Point mutations in a nanobody against a bacterial thioesterase

The target is a bacterial thioesterase: MSVLNNYKVTIKEHHVDSLGHMNNATYLALFEEARWEVITSRGYGFKDIQKMKQGPVILEVNLKFQREVLLRETITITLEMLGYKGKIAQMKQQMIKDDGSVASEAVFTFGLFDMKERKLIEPTPEWKRAIGMD

The starting nanobody, numbered sequentially along the chain, is: EVQLVESGGRLVRTGGSLRLSCAASGFTFSLYIMGWFRQAPGKEREVVAAIMTNGSYTWHADFVKGRFTISRDNAKNTVYLQMNSLKPEDTAVYYCAALNEMVPSEFFAYWGQGTQVTVSS

Predicted starting complex, target first:
């Protein structure tokens, strides 16, 4: 149950279609952006993936669309670890509007992939620190 | 049939500027995180900058902060590296690379052939 730093983003023209709505790929892209901001800020960035030949992989996404997100709105994207069982973990992210309502929620199932062994591995101390489970 | 083609590398003087381009084909560019890397003779390849799929979040290595800027144009399937205030230490072959979190075998699996940047004293 580790709640990590929030990520604020203001919705711009490139986030929406011609009707002013975000498509599902944009929701996933913004959730991705927030995850990488947190991971890199905690010392597990692109240089570490290259050096260790290990990196996170997403196995499953459960994505809910609950309210519209519109052009010029500022949303807060949250990240919360739900737990790690063996080689598999889950995290929850929410998009929260300024009025406190939840516009979208995603639960990601993921693990740490070793590129040399080509399989999931137990989380390393470095990876645990990056996702707030140290 | 995945291709990443870097261009724009050349000889420049200290303090000069260059813009590198990397044209991508053979995959859905907008789904990939893109990065710029460099390798000087006798050195290991090192990451210079990275940019998220939609371009709104960027990361730069400390040794280039304030001098280099990564950007992308998803409509043109191209990622760029604007390089300012160049130093002789920036002399290297520069490569672009792609990463997708949902394709573990492709963590930086696609690389270009590189473009040479040489910065003279």

All structures and binding outcomes below are computed predictions, not measurements.

The first candidate carries V103E in the binder's CDR3, where the valine has no stable contact with the target. Its predicted binding is on par with that of the parent sequence, which is retained. The glutamate finds no steady partner either, which may explain the tie, although binder F108 now rests against target F46.

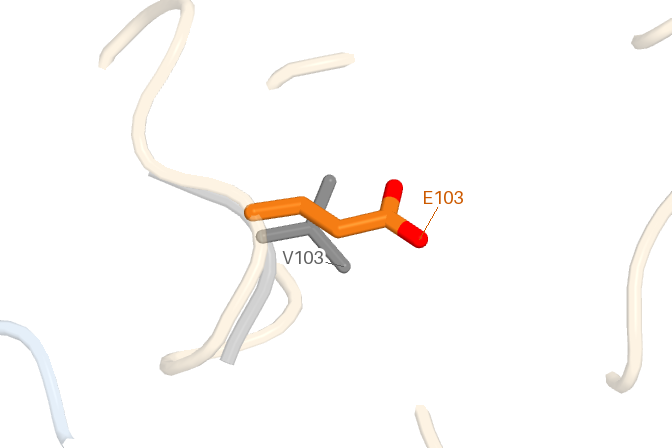
V103E, with the old side chain gray and the new one orange; target residues, blue in close-ups, are too distant to appear here. Only one of the repeated predictions is pictured each time, with dashes for its possible hydrogen bonds; the discussion ignores those that don't recur across predictions.

N54S changes a CDR2 asparagine that grazes target H15, A29, L30 and E33. The binder is expected to bind as before, and the mutation is set aside. Serine hydrogen-bonds to target E33 through its backbone and side chain, a gain perhaps offset by binder I33 losing contact with target F46.

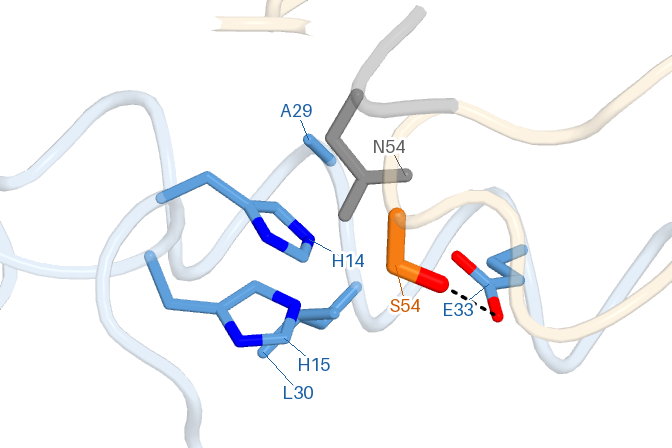
N54S beside target H14, H15, A29, L30 and E33.

Y57L replaces a CDR2 tyrosine that lies against target E33 and E37 and hydrogen-bonds to E37 and T40. The computed verdict is an impaired binder, so tyrosine stays. No reliable pose emerges, but a purely nonpolar leucine plausibly suits this acidic, polar patch poorly.

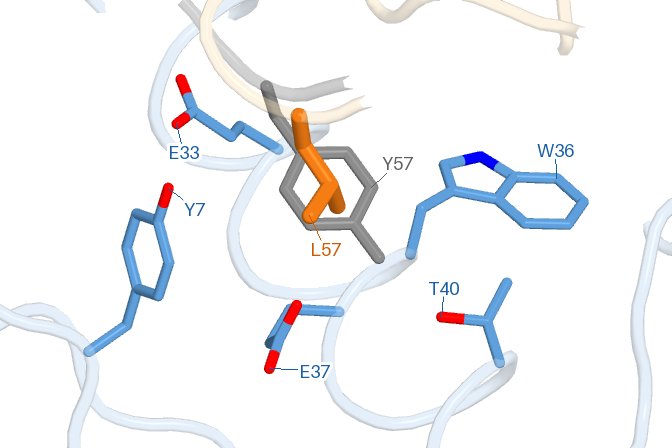
Y57L with target Y7, E33, W36, E37 and T40.

F108I alters a CDR3 phenylalanine in marginal contact with target F46. Modelled binding is weaker than that of the parent sequence, and the candidate is dropped. The isoleucine cannot be placed with confidence, and the ring's faint contact does little to explain the loss.

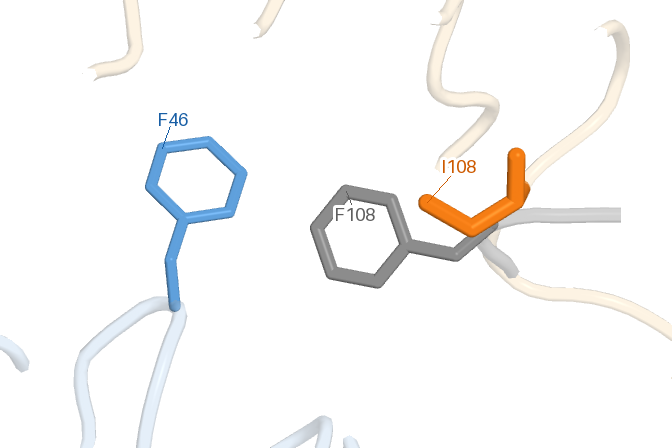
F108I near target F46.

T53S removes a methyl group from a CDR2 threonine that touches and hydrogen-bonds to target E32. The nanobody is predicted to bind as readily as before, and T53 remains. Serine bonds to E32 through both side chain and backbone, suggesting that the hydroxyl matters more than the methyl.

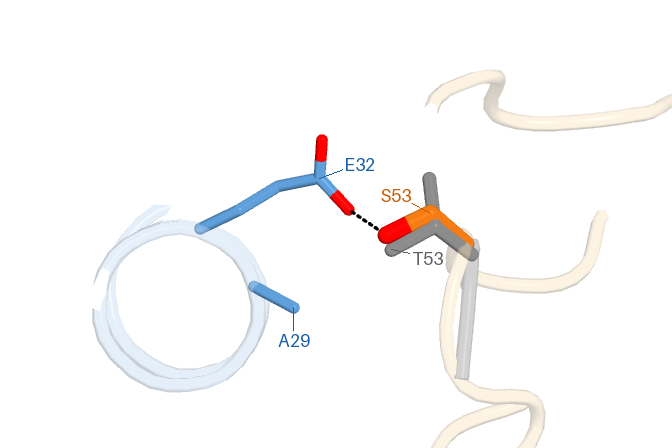
T53S beside target A29 and E32.

S105E puts a negative charge in CDR3, where the serine only brushes target R118. The prediction is an equivalent binder, leaving the parent sequence unchanged. Glutamate likewise only brushes the arginine, so the opposite charges apparently never form a useful pair.

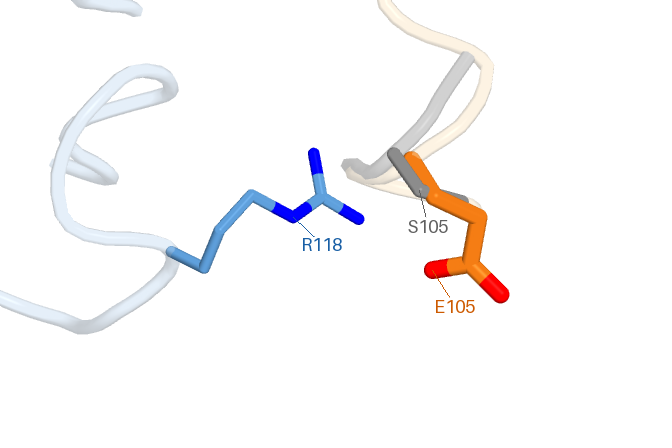
S105E near target R118.

M52I exchanges a CDR2 methionine nestled against target E33, W36 and F46. This variant's predicted binding is weaker than that of the parent sequence, so methionine is kept. The pose is uncertain, though a shorter, β-branched side chain may be unable to follow the surface as flexible methionine does.

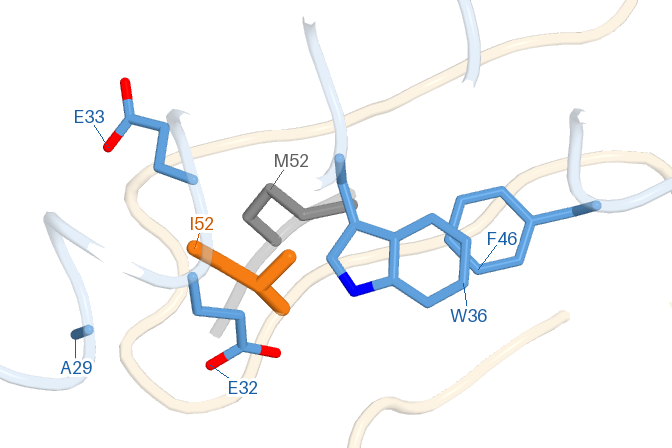
M52I among target A29, E32, E33, W36 and F46.

N54A trims the CDR2 asparagine that skims target H15, A29, L30 and E33. The binder is now predicted to bind far more readily, and this candidate becomes the parent sequence. Alanine itself only grazes target H14, A29 and E33, but binder S56 gains hydrogen bonds to target H15 and E33. Binder F108 also settles against target F46, while binder F107 loses its packing against target P56 and V57. Since serine brings no benefit here, a side chain that is nonpolar as well as small may be what lets the loop seat better.

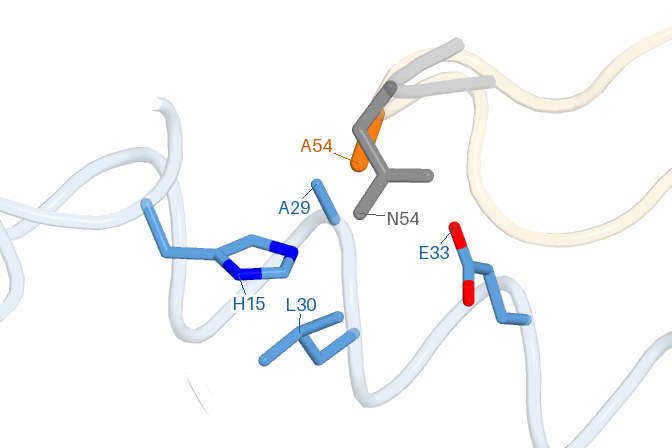
N54A with target H15, A29, L30 and E33.

I33L shifts the branch point of a CDR1 residue that sits against target E32, W36 and F46. The computed verdict is a severely impaired binder, and I33 stays. Leucine touches the same residues, and binder F107 regains target P56, so the contacts do not explain the drop. The exact shape of the side chain may matter.

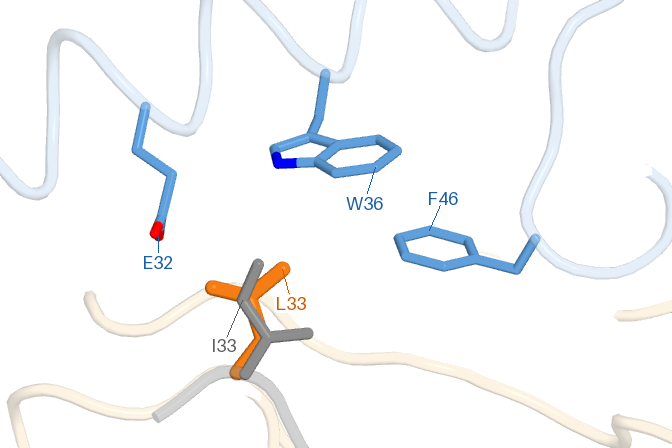
I33L against target E32, W36 and F46.

V103E is next made on the N54A background, where the CDR3 valine still lacks a steady partner. Predicted binding is stronger than that of the parent sequence, and the mutation is carried forward. The glutamate makes only glancing contact with target V57, too little to account for the gain. Its earlier neutral result suggests that the effect depends on the rest of the binder.

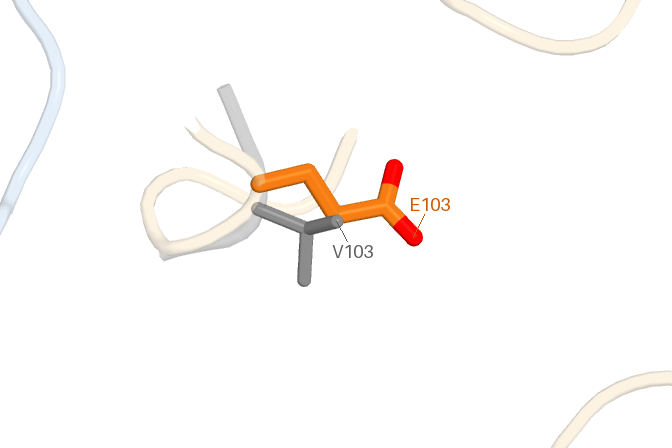
V103E, with no target residue near enough to be drawn.

E106G removes a CDR3 side chain that forms a salt bridge with target R118. The nanobody is expected to bind more readily, and E106G joins the parent sequence. Glycine lies lightly against target I49, G55, P56, V57, F113 and M115. Binder Y57 gains contact with target Y7, while binder S105 loses a backbone hydrogen bond to target R118 and binder F107 leaves target W36. A small, flexible, uncharged residue may fit this largely nonpolar patch well enough to outweigh the lost salt bridge.

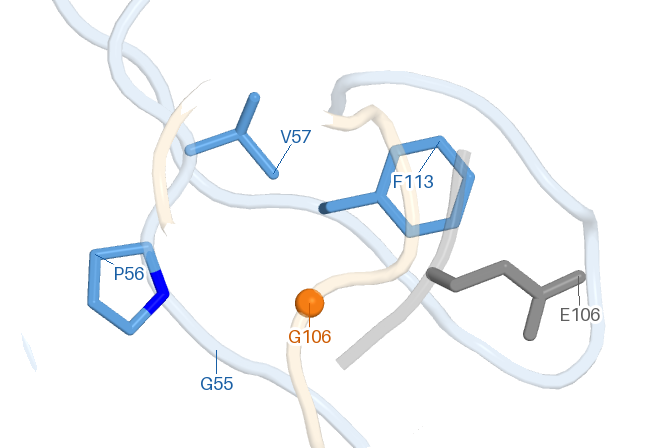
E106G, with the old binder laid onto the new pose, near target G55, P56, V57 and F113.

E101I replaces a CDR3 glutamate that forms a salt bridge with target R35, hydrogen-bonds to W36, packs against W36 and I58, and pairs backbones with I58. It also lies near the like charge of target E32. The prediction is a greatly impaired binder, so glutamate is retained. Isoleucine rests only against E32, and backbone hydrogen bonds vanish between binder R45 and V47 and target Q50, and between binder T53 and target E32. The glutamate's network appears to be worth much more than any relief from repulsion.

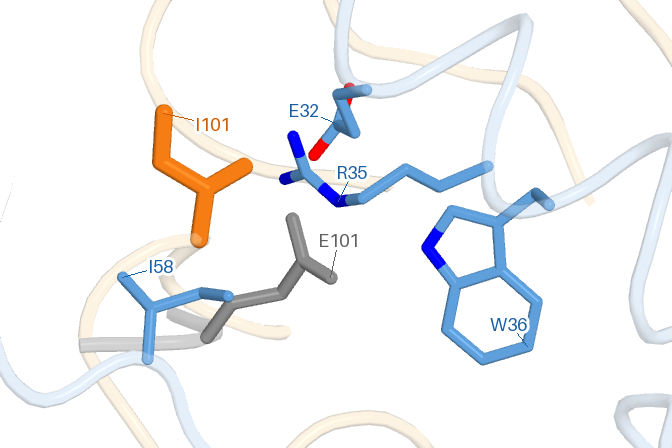
E101I with target E32, R35, W36 and I58.

W59T shrinks a CDR2 tryptophan lying against target F46 and K47. Modelled binding is level with that of the parent sequence, which keeps W59. Threonine scarcely reaches target T40 and F46, but binder Y57 moves its contact from target Y7 to W36, and binder L99 gains target F46. This repacking may compensate for the missing ring and for hydrogen bonds lost from binder V47 to target Q50 and from binder S56 to target E33.

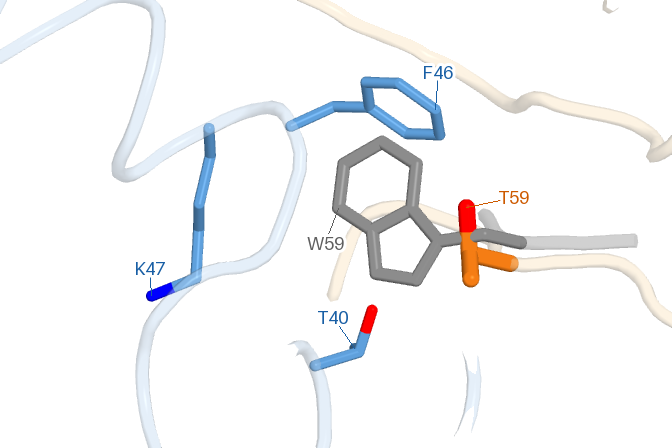
W59T beside target T40, F46 and K47.

L99I introduces β-branching at a CDR3 leucine that contacts target W36. The binder is predicted to bind far less readily, and the mutation is discarded. Isoleucine meets target F46 instead, binder F107 switches from F46 to W36, and binder F108 gains target M115. Binder R45 and V47 lose their backbone hydrogen bonds to target Q50, so the new shape may disturb both CDR3 and the seating of the framework.

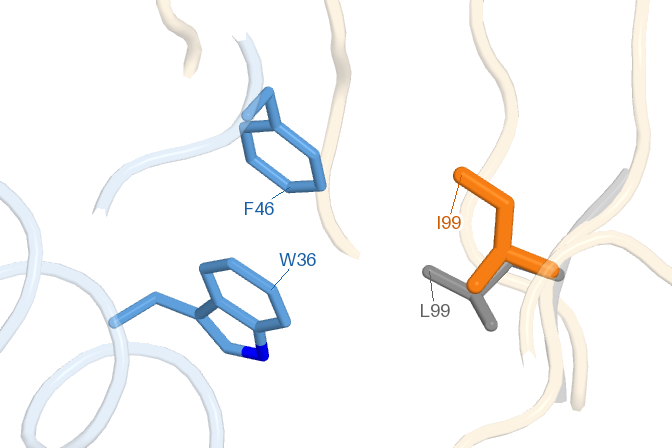
L99I with target W36 and F46.

Y57T shortens the CDR2 tyrosine, which in this parent sequence lies against target Y7, E33 and E37. The computed verdict is a much poorer binder, and it is not kept. Threonine packs against target E33, W36 and E37, and it joins binder A54 and G55 in backbone-mediated hydrogen bonds with E33. However, binder I33 and F107 lose target F46, and binder L99 loses target W36. The short side chain may draw CDR2 inward at the expense of the central hydrophobic contacts.

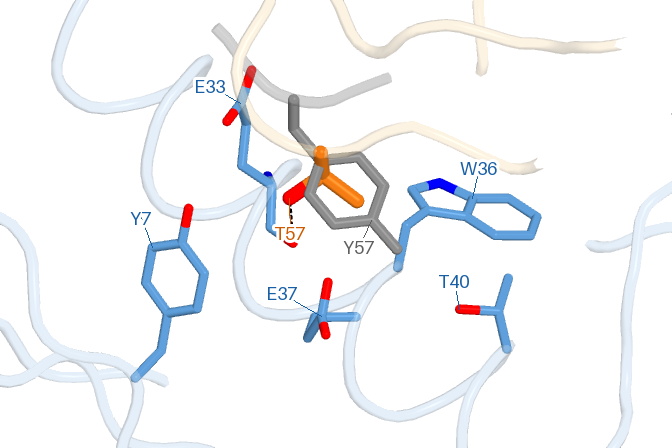
Y57T among target Y7, E33, W36, E37 and T40.

I33Y places an aromatic ring where the CDR1 isoleucine meets target E32, W36 and F46. Predicted binding is far weaker than that of the parent sequence, so isoleucine stays. Tyrosine keeps those neighbours and hydrogen-bonds to E32 and W36, while binder Y57 bonds to target E37. Yet binder V47 loses target F46, and the framework's backbone hydrogen bonds to target Q50 disappear. As with leucine, a mismatch in shape seems likely, here with extra bulk that may push the framework away.

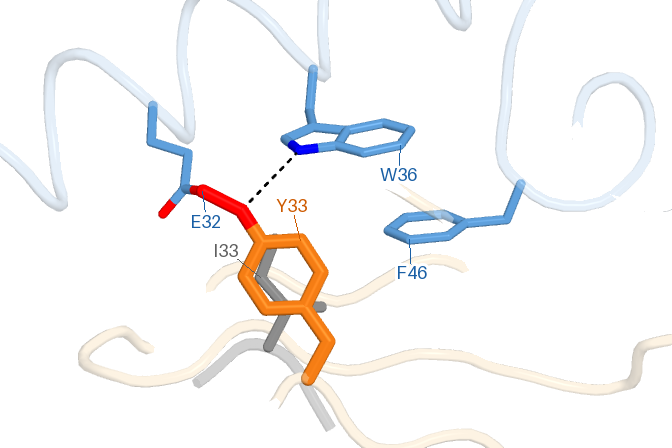
I33Y against target E32, W36 and F46.

Y57N substitutes a small amide for the CDR2 ring that touches target Y7, E33 and E37. The nanobody is expected to bind as before, and the parent sequence stands. Asparagine hydrogen-bonds to Y7 and E37 and still rests against E33. A polar group able to reach E37, which tyrosine also offers in some models, may be what leucine and threonine lack.

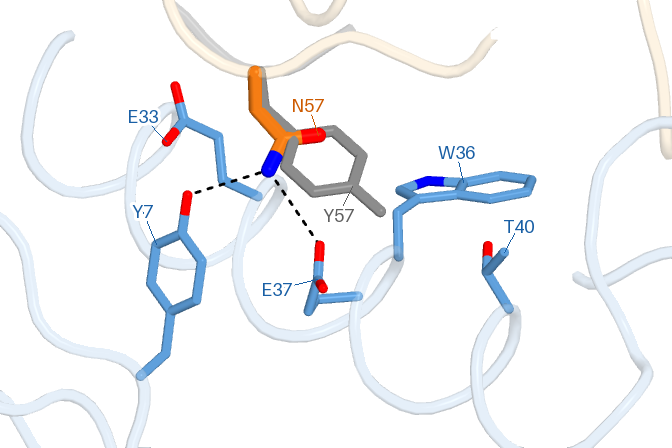
Y57N with target Y7, E33, W36, E37 and T40.

The best design overall combines N54A, V103E and E106G. Its interface is modelled with confidence, and its predicted binding is far stronger than that of the starting nanobody.

Its sequence is: EVQLVESGGRLVRTGGSLRLSCAASGFTFSLYIMGWFRQAPGKEREVVAAIMTAGSYTWHADFVKGRFTISRDNAKNTVYLQMNSLKPEDTAVYYCAALNEMEPSGFFAYWGQGTQVTVSS

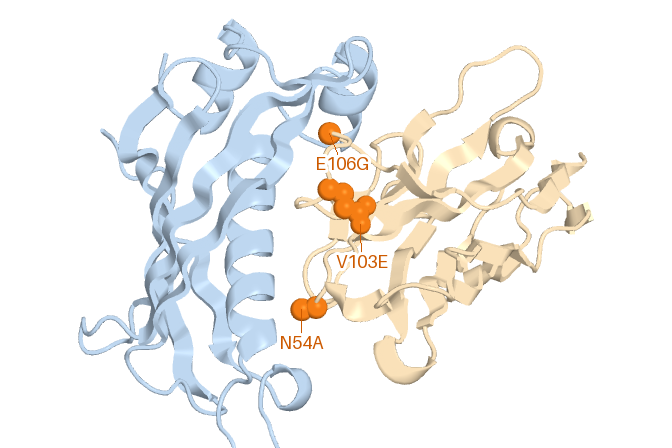
The final complex, with the target pale blue, the binder pale orange and the side chains that differ from the start as orange spheres.

The predictions favor a binder that covers target W36 and F46 with closely fitted hydrophobic side chains: isoleucine at binder position 33, methionine at 52, leucine at 99 and phenylalanine at 108. Binder V47, A50 and F107 also contact this patch, though no mutation tests them. Around it, the models favor glutamate at binder 101 to engage target R35, W36 and I58, and they accept threonine or serine at 53 facing target E32, and tyrosine or asparagine at 57 facing target E33 and E37. They prefer alanine at binder 54, glycine at 106 and, once A54 is present, glutamate at 103, while 59 tolerates threonine and 105 glutamate.

The predictions argue against reshaping the binder's hydrophobic residues at 33, 52, 99 and 108, even by swapping leucine and isoleucine, and against isoleucine at 101 or leucine or threonine at 57. Added hydrogen bonds bring no predicted benefit in the candidates that give up packing against target W36 or F46 along the way.